Q: What is the target?

A: It is a BON domain-containing protein from Nitrospina, or possibly one domain of it.

Q: And the site? The binder is a 76-residue minibinder, and these are the sequences.

Target: MLRWMSCALLTIALLLPVSTYARELRQPWQILIDSVTYLRGLPEVAWVRVEGHHVLIGWTEPPRRFRAINLTAAKYASRALPKEEVHIVSLRANQDEWHPGSDEPSLCTTAAIKGEIIKTNC

Starting binder: VERDEYKYAKVRDAETGRIIAVIKAEVRRDDEGREVLVFKLSDEDVEKLLGRDFYLEYYYEKDGEPFLMRFRYRLQ

Folding the sequences together gives this model.
């Protein structure tokens, strides 16, 4: 008899602790890719990809000036997102699974903020 | 109709590679009037994704050509 009443009370209590809401994933990065779209016009670039504040450049065959191109892209991209530190990562085209935090080295990376280079190995 | 194709994202489990969900974008504007895409995870999707790495993947069209946008997340 008392066991039935306990089950009913537990049912009511279960309704109270359930909290449901959706999570939102904001994607404000379109302006970042717009700022570096010109990179896709280069014949040696296979792809350009954005992951967070990182712009990833996949080179089929990096031209002699690819390091300078990387530095210039960092200045442009960091002006487009002036509140953020932006990273331009040069990769080989076959490094398509590379992501920030990979153990595999990039060809080079430049970090910039507000159009100023703060760190680079390009 | 073709715009709807570019306004959907795939949610992909990073470990298995399986597509967990397909989510339609909401288009909003930030304080500067710039377009921002927003992807809402349902409570069911959140339950599936807690403690796991996943990708949000969608195409962004610029000058008639698609750009793959891929972002890695982890919900805690």
């Amino acid at each position: 008899m008392l066991r039935w009443m306990s089950c009913a009370l537990l049912t009511i209590a279960l309704l109270l602790p359930v909290s449901t809401y959706a999570r939102e994933l904001r994607q404000p990065w379109q302006i970042l890719i717009d700022s570096v779209t010109y990179l896709r016009g280069l014949p040696e670039v296979a792809w350009v990809r954005v992951e967070g504040h990182h712009v990833l450049i996949g080179w089929t065959e990096p031209p002699r000036r690819f390091r300078a191109i990387n530095l210039t892209a960092a200045k442009y991209a960091s002006r487009a997102l002036p509140k953020e530190e932006v990273h331009i990562v040069s990769l080989r085209a076959n490094q398509d699974e590379w992501h920030p935090g990979s153990d595999e080295p990039s060809l080079c990376t430049t970090a910039a903020i507000k159009g100023e280079i703060i760190k680079t190995n390009c | 109709v073709e715009r709807d194709e570019y306004k959907y994202a795939k949610v992909r489990d990073a470990e298995t590679g399986r597509i967990i969900a397909v989510i339609k974008a909401e288009v909003r504007r930030d304080d500067e009037g710039r377009e921002v895409l927003v992807f809402k995870l349902s409570d069911e999707d959140v339950e599936k994704l807690l403690g796991r790495d996943f990708y949000l993947e969608y195409y962004y069209e610029k000058d008639g050509e698609p750009f793959l946008m891929r972002f890695r997340y982890r919900l805690q």

A: The site spans the target's strand around Arg23 to Gln27, the helix that follows, and a second strand around Val48 to Glu51. The binder's third strand pairs with the first of these, while its fourth and fifth strands add side-chain contacts. All structures and changes in binding here come from computation, not measurement.

Q: Each mutant is compared with its parent sequence, the best design so far. True or false: with R28H/L41M, predicted binding falls below the parent's.

A: True, and the mutant has no reliable pose. In the parent, Arg28 on strand 2 forms a salt bridge with target Glu24, and Leu41 on strand 3 rests against target Arg23 and Leu25. Mostly neutral histidine and flexible methionine may replace them poorly.

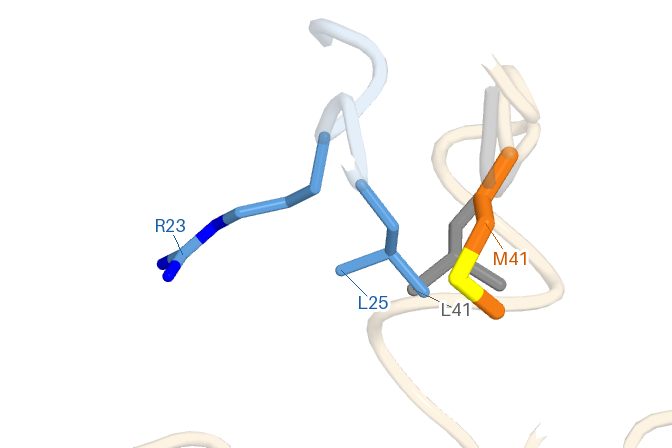
L41M overlaid on the parent's pose near target Arg23 and Leu25, with the old side chain gray, the new one orange and target residues blue. In every panel, a dashed line is a polar contact in that particular model; the discussion ignores those that don't recur across predictions.

Q: How would L37K/F39K/F71V change engagement with the target?

A: It weakens predicted engagement, leaving the pose uncertain. Binder Leu37 and Phe39 pair with the target's strand and touch its Gln30 and Gln27, while Phe71 on strand 5 covers target Gln27, Trp29 and Val50. Two lysines and a small valine probably remove too much nonpolar surface.

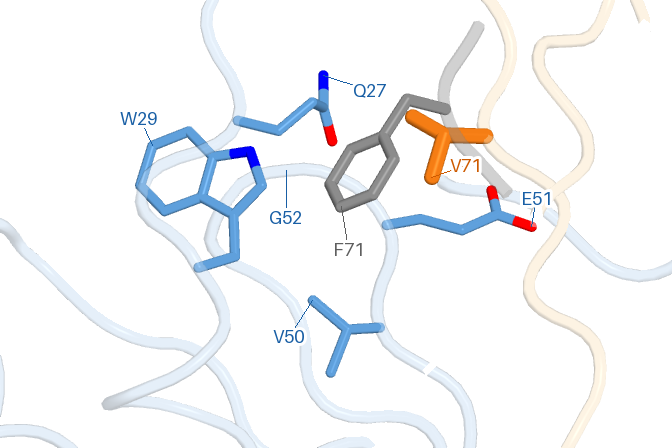
F71V overlaid on the parent's pose near target Gln27, Trp29 and Val50.

Q: Is binding increased, decreased or unchanged with V36L/L56Q/F71L?

A: Decreased, by prediction, with no dependable pose. Binder Val36 lies against target Arg26 and Pro28, and Leu56 on strand 4 against target Leu25 and Gln27. Polar glutamine may suit target Leu25 badly, but either new leucine could also be responsible.

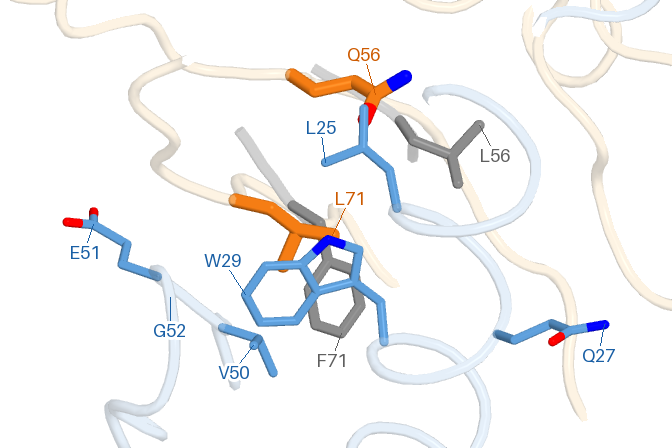
F71L and L56Q near target Leu25, Gln27, Trp29 and Val50.

Q: What would you expect from E35S?

A: Expect weaker binding and an unresolved pose. Binder Glu35, on strand 3, only grazes target Gln30, so the contacts do not explain this.

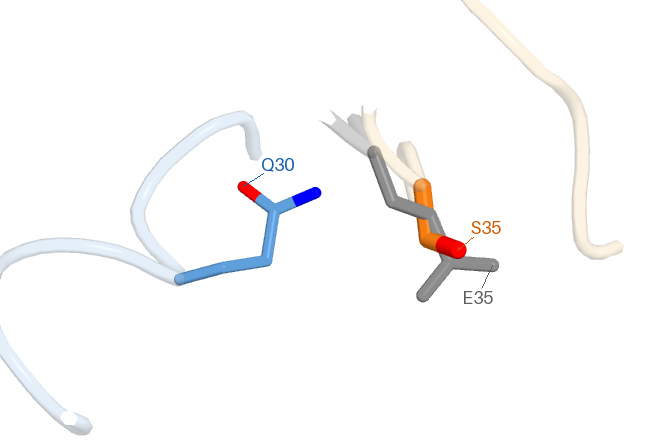
E35S beside target Gln30.

Q: True or false: K40E/Y73F is predicted to bind less well than the parent.

A: True, and its placement is uncertain. Binder Lys40 lies against target Glu24, which a glutamate could repel. Phenylalanine also lacks the hydroxyl that binder Tyr73 offers target Gln27 for a hydrogen bond. Either might matter.

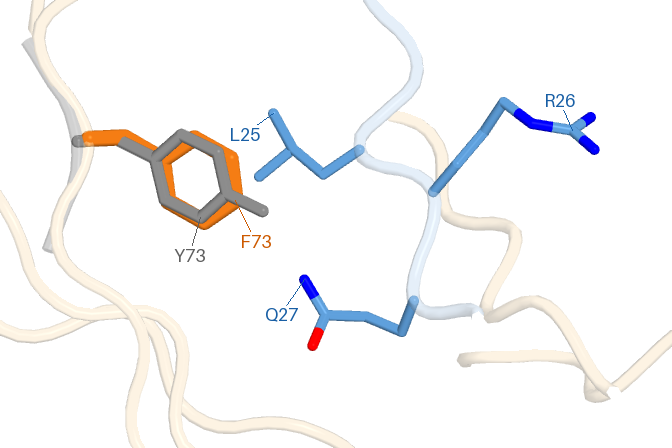
Y73F overlaid on the parent's pose near target Leu25, Arg26 and Gln27.

Q: What does Y60F/F67N do to engagement?

A: It weakens modelled engagement, and no clear pose emerges. Binder Tyr60 meets target Gln30 and Ile33, and Phe67 sits against target Ile33, Arg40 and Val48. Small, polar asparagine probably covers that patch poorly, though the lost tyrosine hydroxyl may count too.

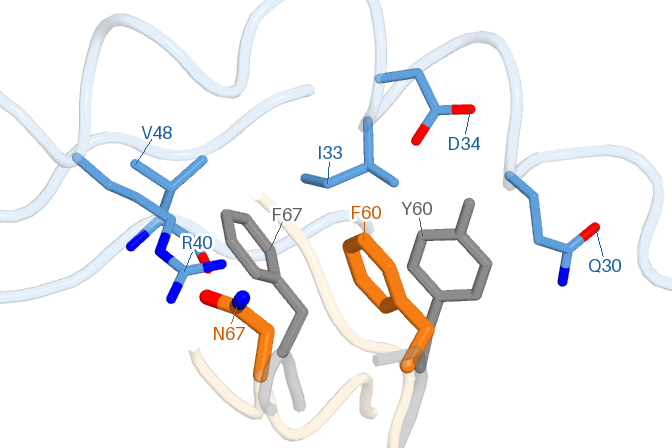
Y60F and F67N overlaid on the parent's pose near target Gln30, Ile33, Arg40 and Val48.

Q: How would you classify the effect of E65R/F67R on binding?

A: As a predicted decrease, again without a trustworthy pose. Binder Glu65, on strand 5, forms a salt bridge with target Arg40. The mutant gives up this and the Phe67 ring for two positive charges, which that arginine plausibly repels.

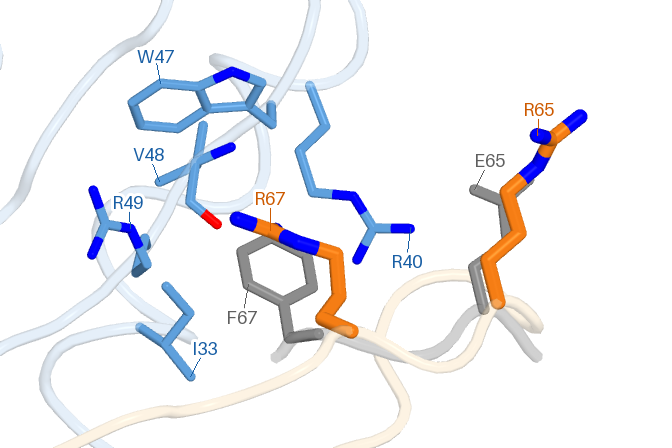
F67R and E65R overlaid on the parent's pose near target Ile33, Arg40 and Val48.

Q: What should I expect with E35S/E65H?

A: Expect stronger binding, so this becomes the parent sequence. Binder Ser35 still only brushes target Gln30, and His65 lies against target Arg40 in place of the salt bridge. Binder Leu68 gains backbone hydrogen bonds to target Val48 and Val50, and binder Asp43 a salt bridge to target Arg23. Since E35S alone fares worse, histidine makes the difference in this background, perhaps by letting strand 5 settle against the target.

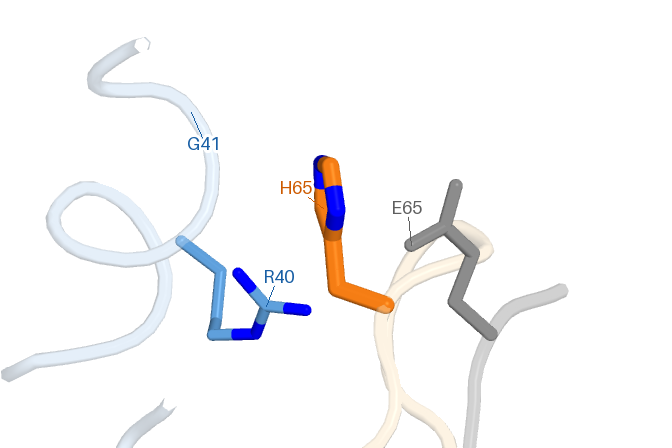
E65H near target Arg40 and Gly41.

Q: True or false: L41A lowers predicted binding.

A: True, by a large margin, and the pose becomes unreliable. Binder Leu41 makes a backbone hydrogen bond to target Arg23 and touches target Leu25. Alanine has the same backbone, so the missing bulk is the likely cause, whether it serves the interface or the binder's own fold.

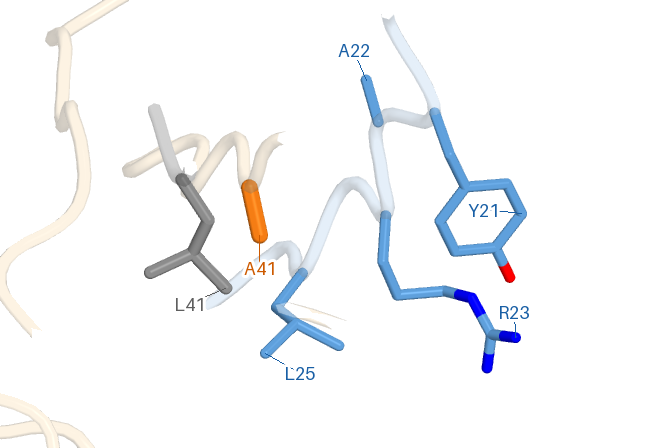
L41A near target Tyr21, Ala22, Arg23 and Leu25.

Q: How does engagement respond to R34Y/L68E/Y73E?

A: It is predicted to strengthen greatly, and all three are carried forward. On strand 3, Arg34 hardly reaches target Ile31, whereas Tyr34 nestles among target Arg26, Gln27, Pro28, Ile31 and Leu81 and hydrogen-bonds to target Glu84. Binder Glu68 adds a salt bridge to target Arg49. Binder Glu73 trades the tyrosine's contacts with target Leu25 and Gln27 for a salt bridge to target Arg23.

The pose also shifts: binder Leu37 and Phe39 leave their old backbone partners, and binder Asp30 and Arg29 pair with target Arg26 and Asp34. Fuller burial and matched charges probably both help, but no single substitution can take the credit.

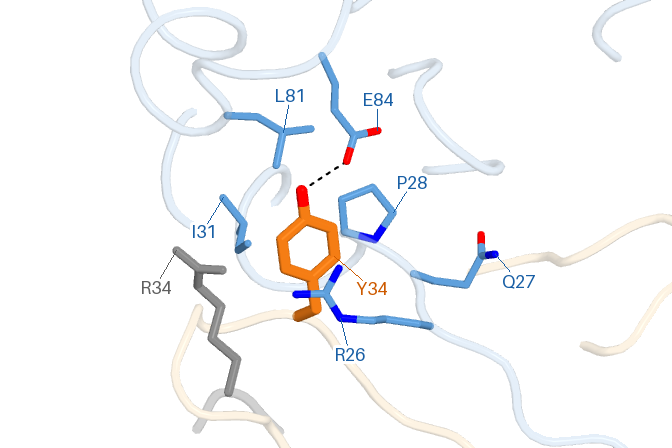
R34Y near target Arg26, Pro28, Ile31, Leu81 and Glu84, with the parent overlaid on the mutant's pose.

Q: Increased, decreased or unchanged binding for Y59K/M69V?

A: Increased, in the prediction, making this the parent sequence. Neither tyrosine nor lysine at binder position 59 keeps a lasting hold on the target. On strand 5, Met69 touches target Trp29 and Ile33, while Val69 keeps only Trp29. Binder Val27 now reaches that tryptophan too, and binder Arg28 regains target Glu24, though other contacts fade. Valine may stabilize the strand, but the contacts give no clear reason.

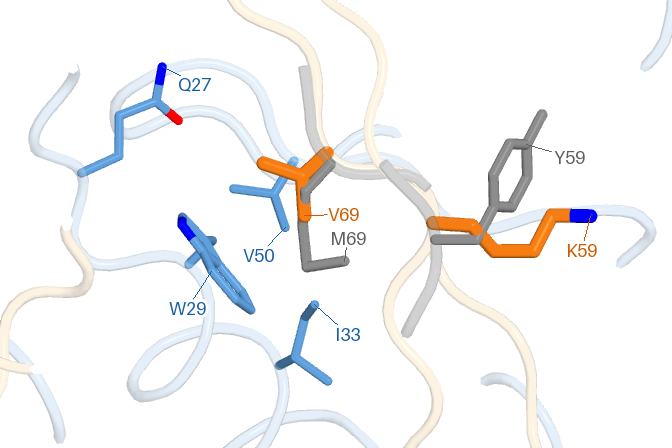
M69V and Y59K with target Gln27, Trp29, Ile33 and Val50.

Q: What would you expect if R29K/K40E were applied?

A: Expect roughly unchanged binding, so the parent stays. Binder Arg29 hydrogen-bonds to target Gln30, which lysine scarcely reaches. Binder Lys40 now lies by target Thr20 and Ala22, and glutamate keeps the Ala22 contact. Those uncharged neighbors may explain why reversing the charge is tolerated in this pose.

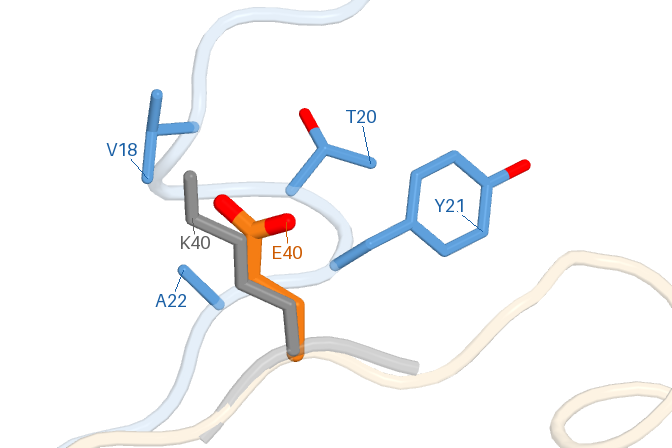
K40E near target Thr20, Tyr21 and Ala22.

Q: True or false: F67L/E73A falls short of the parent in predicted binding.

A: True, far short. Binder Leu67 keeps target Ile33, Thr37 and Val48 but misses Arg40, which the ring reaches. Binder Ala73 loses both the salt bridge to target Arg23 and contact with target Leu25. Strand 5 probably loosens at two separate points, whose shares cannot be told apart.

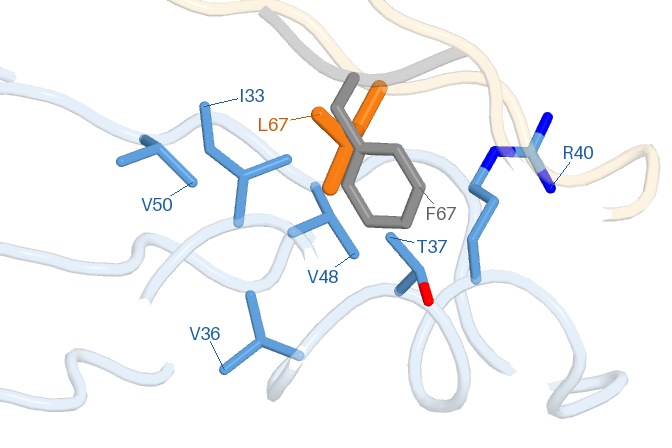
F67L near target Ile33, Thr37, Arg40 and Val48.

Q: How would E68R/F71A/E73D alter engagement?

A: It weakens computed engagement. Binder Arg68 puts a like charge beside target Arg49 where there was a salt bridge, despite gaining a hydrogen bond to the backbone of target Asp96. Binder Ala71 loses target Trp29 and only skims Leu25 and Gln27. Binder Asp73 preserves the glutamate's contacts, so the other two are the likelier causes.

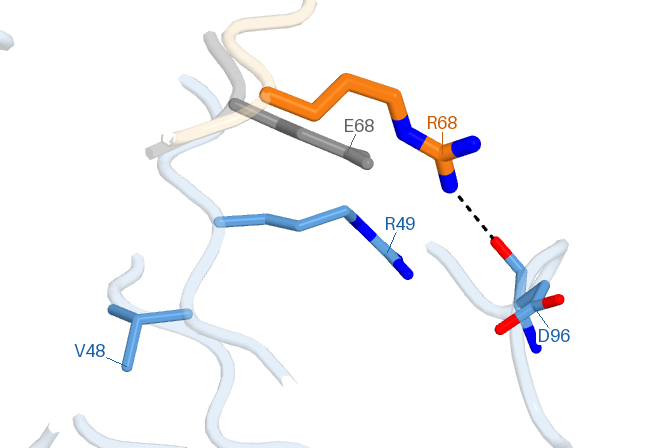
E68R near target Val48, Arg49 and Asp96.

Q: How do you classify the effect of E32I/Y34R?

A: Predicted binding is sharply decreased. Binder Glu32, in a loop, forms a salt bridge with target Arg26, which isoleucine cannot. Binder Arg34 gives up the tyrosine's contacts around target Pro28, Ile31 and Leu81, keeping only a faint one with Glu84. Both losses plausibly contribute.

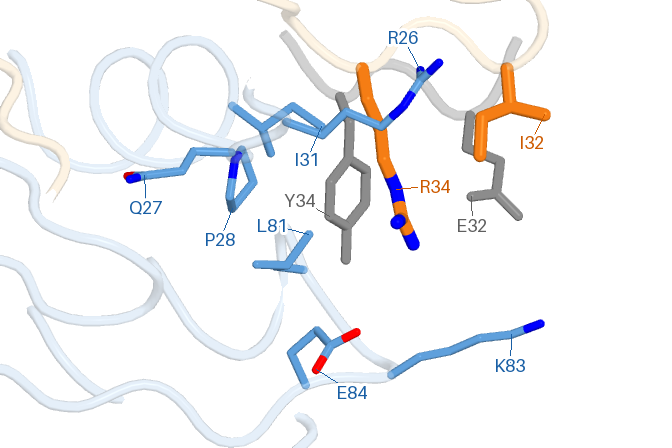
Y34R and E32I near target Arg26, Pro28, Ile31, Leu81 and Glu84.

Q: What would you expect of F71I?

A: Expect stronger binding, and it is kept. Binder Ile71 touches target Leu25, Gln27 and Trp29, just as phenylalanine does. Binder Arg29 regains its salt bridge to target Asp34, and binder Ser35 hydrogen-bonds to the backbone of target Gln30. Isoleucine may simply fit this pose more snugly. Valine and leucine appear here only in the earlier pose and with other substitutions, so they offer no clean comparison.

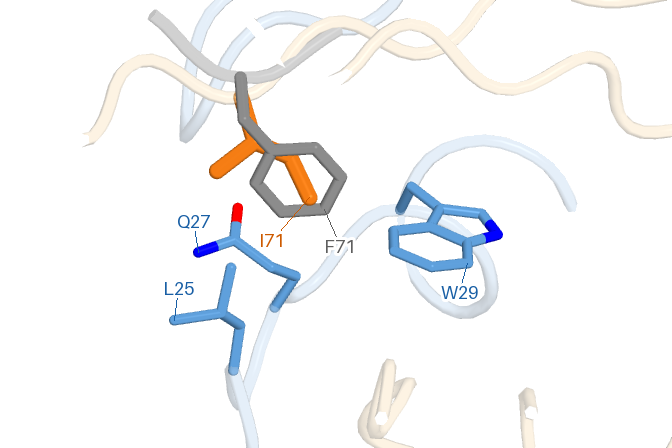
F71I near target Leu25, Gln27 and Trp29.

Q: Which design is best overall?

A: That last mutant, which carries R34Y/E35S/Y59K/E65H/L68E/M69V/F71I/Y73E. It is predicted to bind far better than the start, with a confidently modelled interface.

Final binder: VERDEYKYAKVRDAETGRIIAVIKAEVRRDDEGYSVLVFKLSDEDVEKLLGRDFYLEYKYEKDGHPFEVRIRERLQ

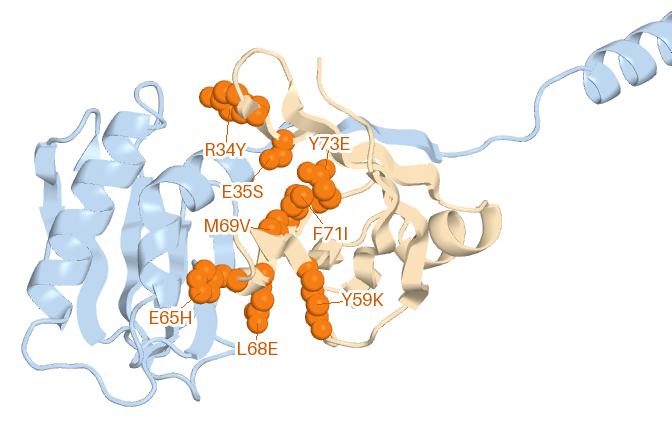
The final complex, with the target pale blue, the binder pale orange and side chains that differ from the start as orange spheres.

Q: So what does this target want from a binder?

A: The predictions favor backbone pairing along two edges. Binder residues 35, 37, 39 and 41 pair with target Gln27, Leu25, Arg23 and Tyr21, two residues along from the starting alignment, and binder 68 and 70 pair with the strand holding target Val48 and Val50.

For side chains, they favor tyrosine at binder 34 by target Pro28 and Leu81, phenylalanine at 67 by target Ile33 and Arg40, and branched hydrophobes at 69 and 71 against target Trp29. Histidine suits binder 65, at least alongside Ser35. Acidic residues at binder 32, 68 and 73 match target Arg26, Arg49 and Arg23.

They disfavor alanine at binder 41, as judged in the earlier pose. From combined substitutions, they also argue against polar residues at 67, alanine at 71, and neutral or positive replacements for the acids facing the target's arginines.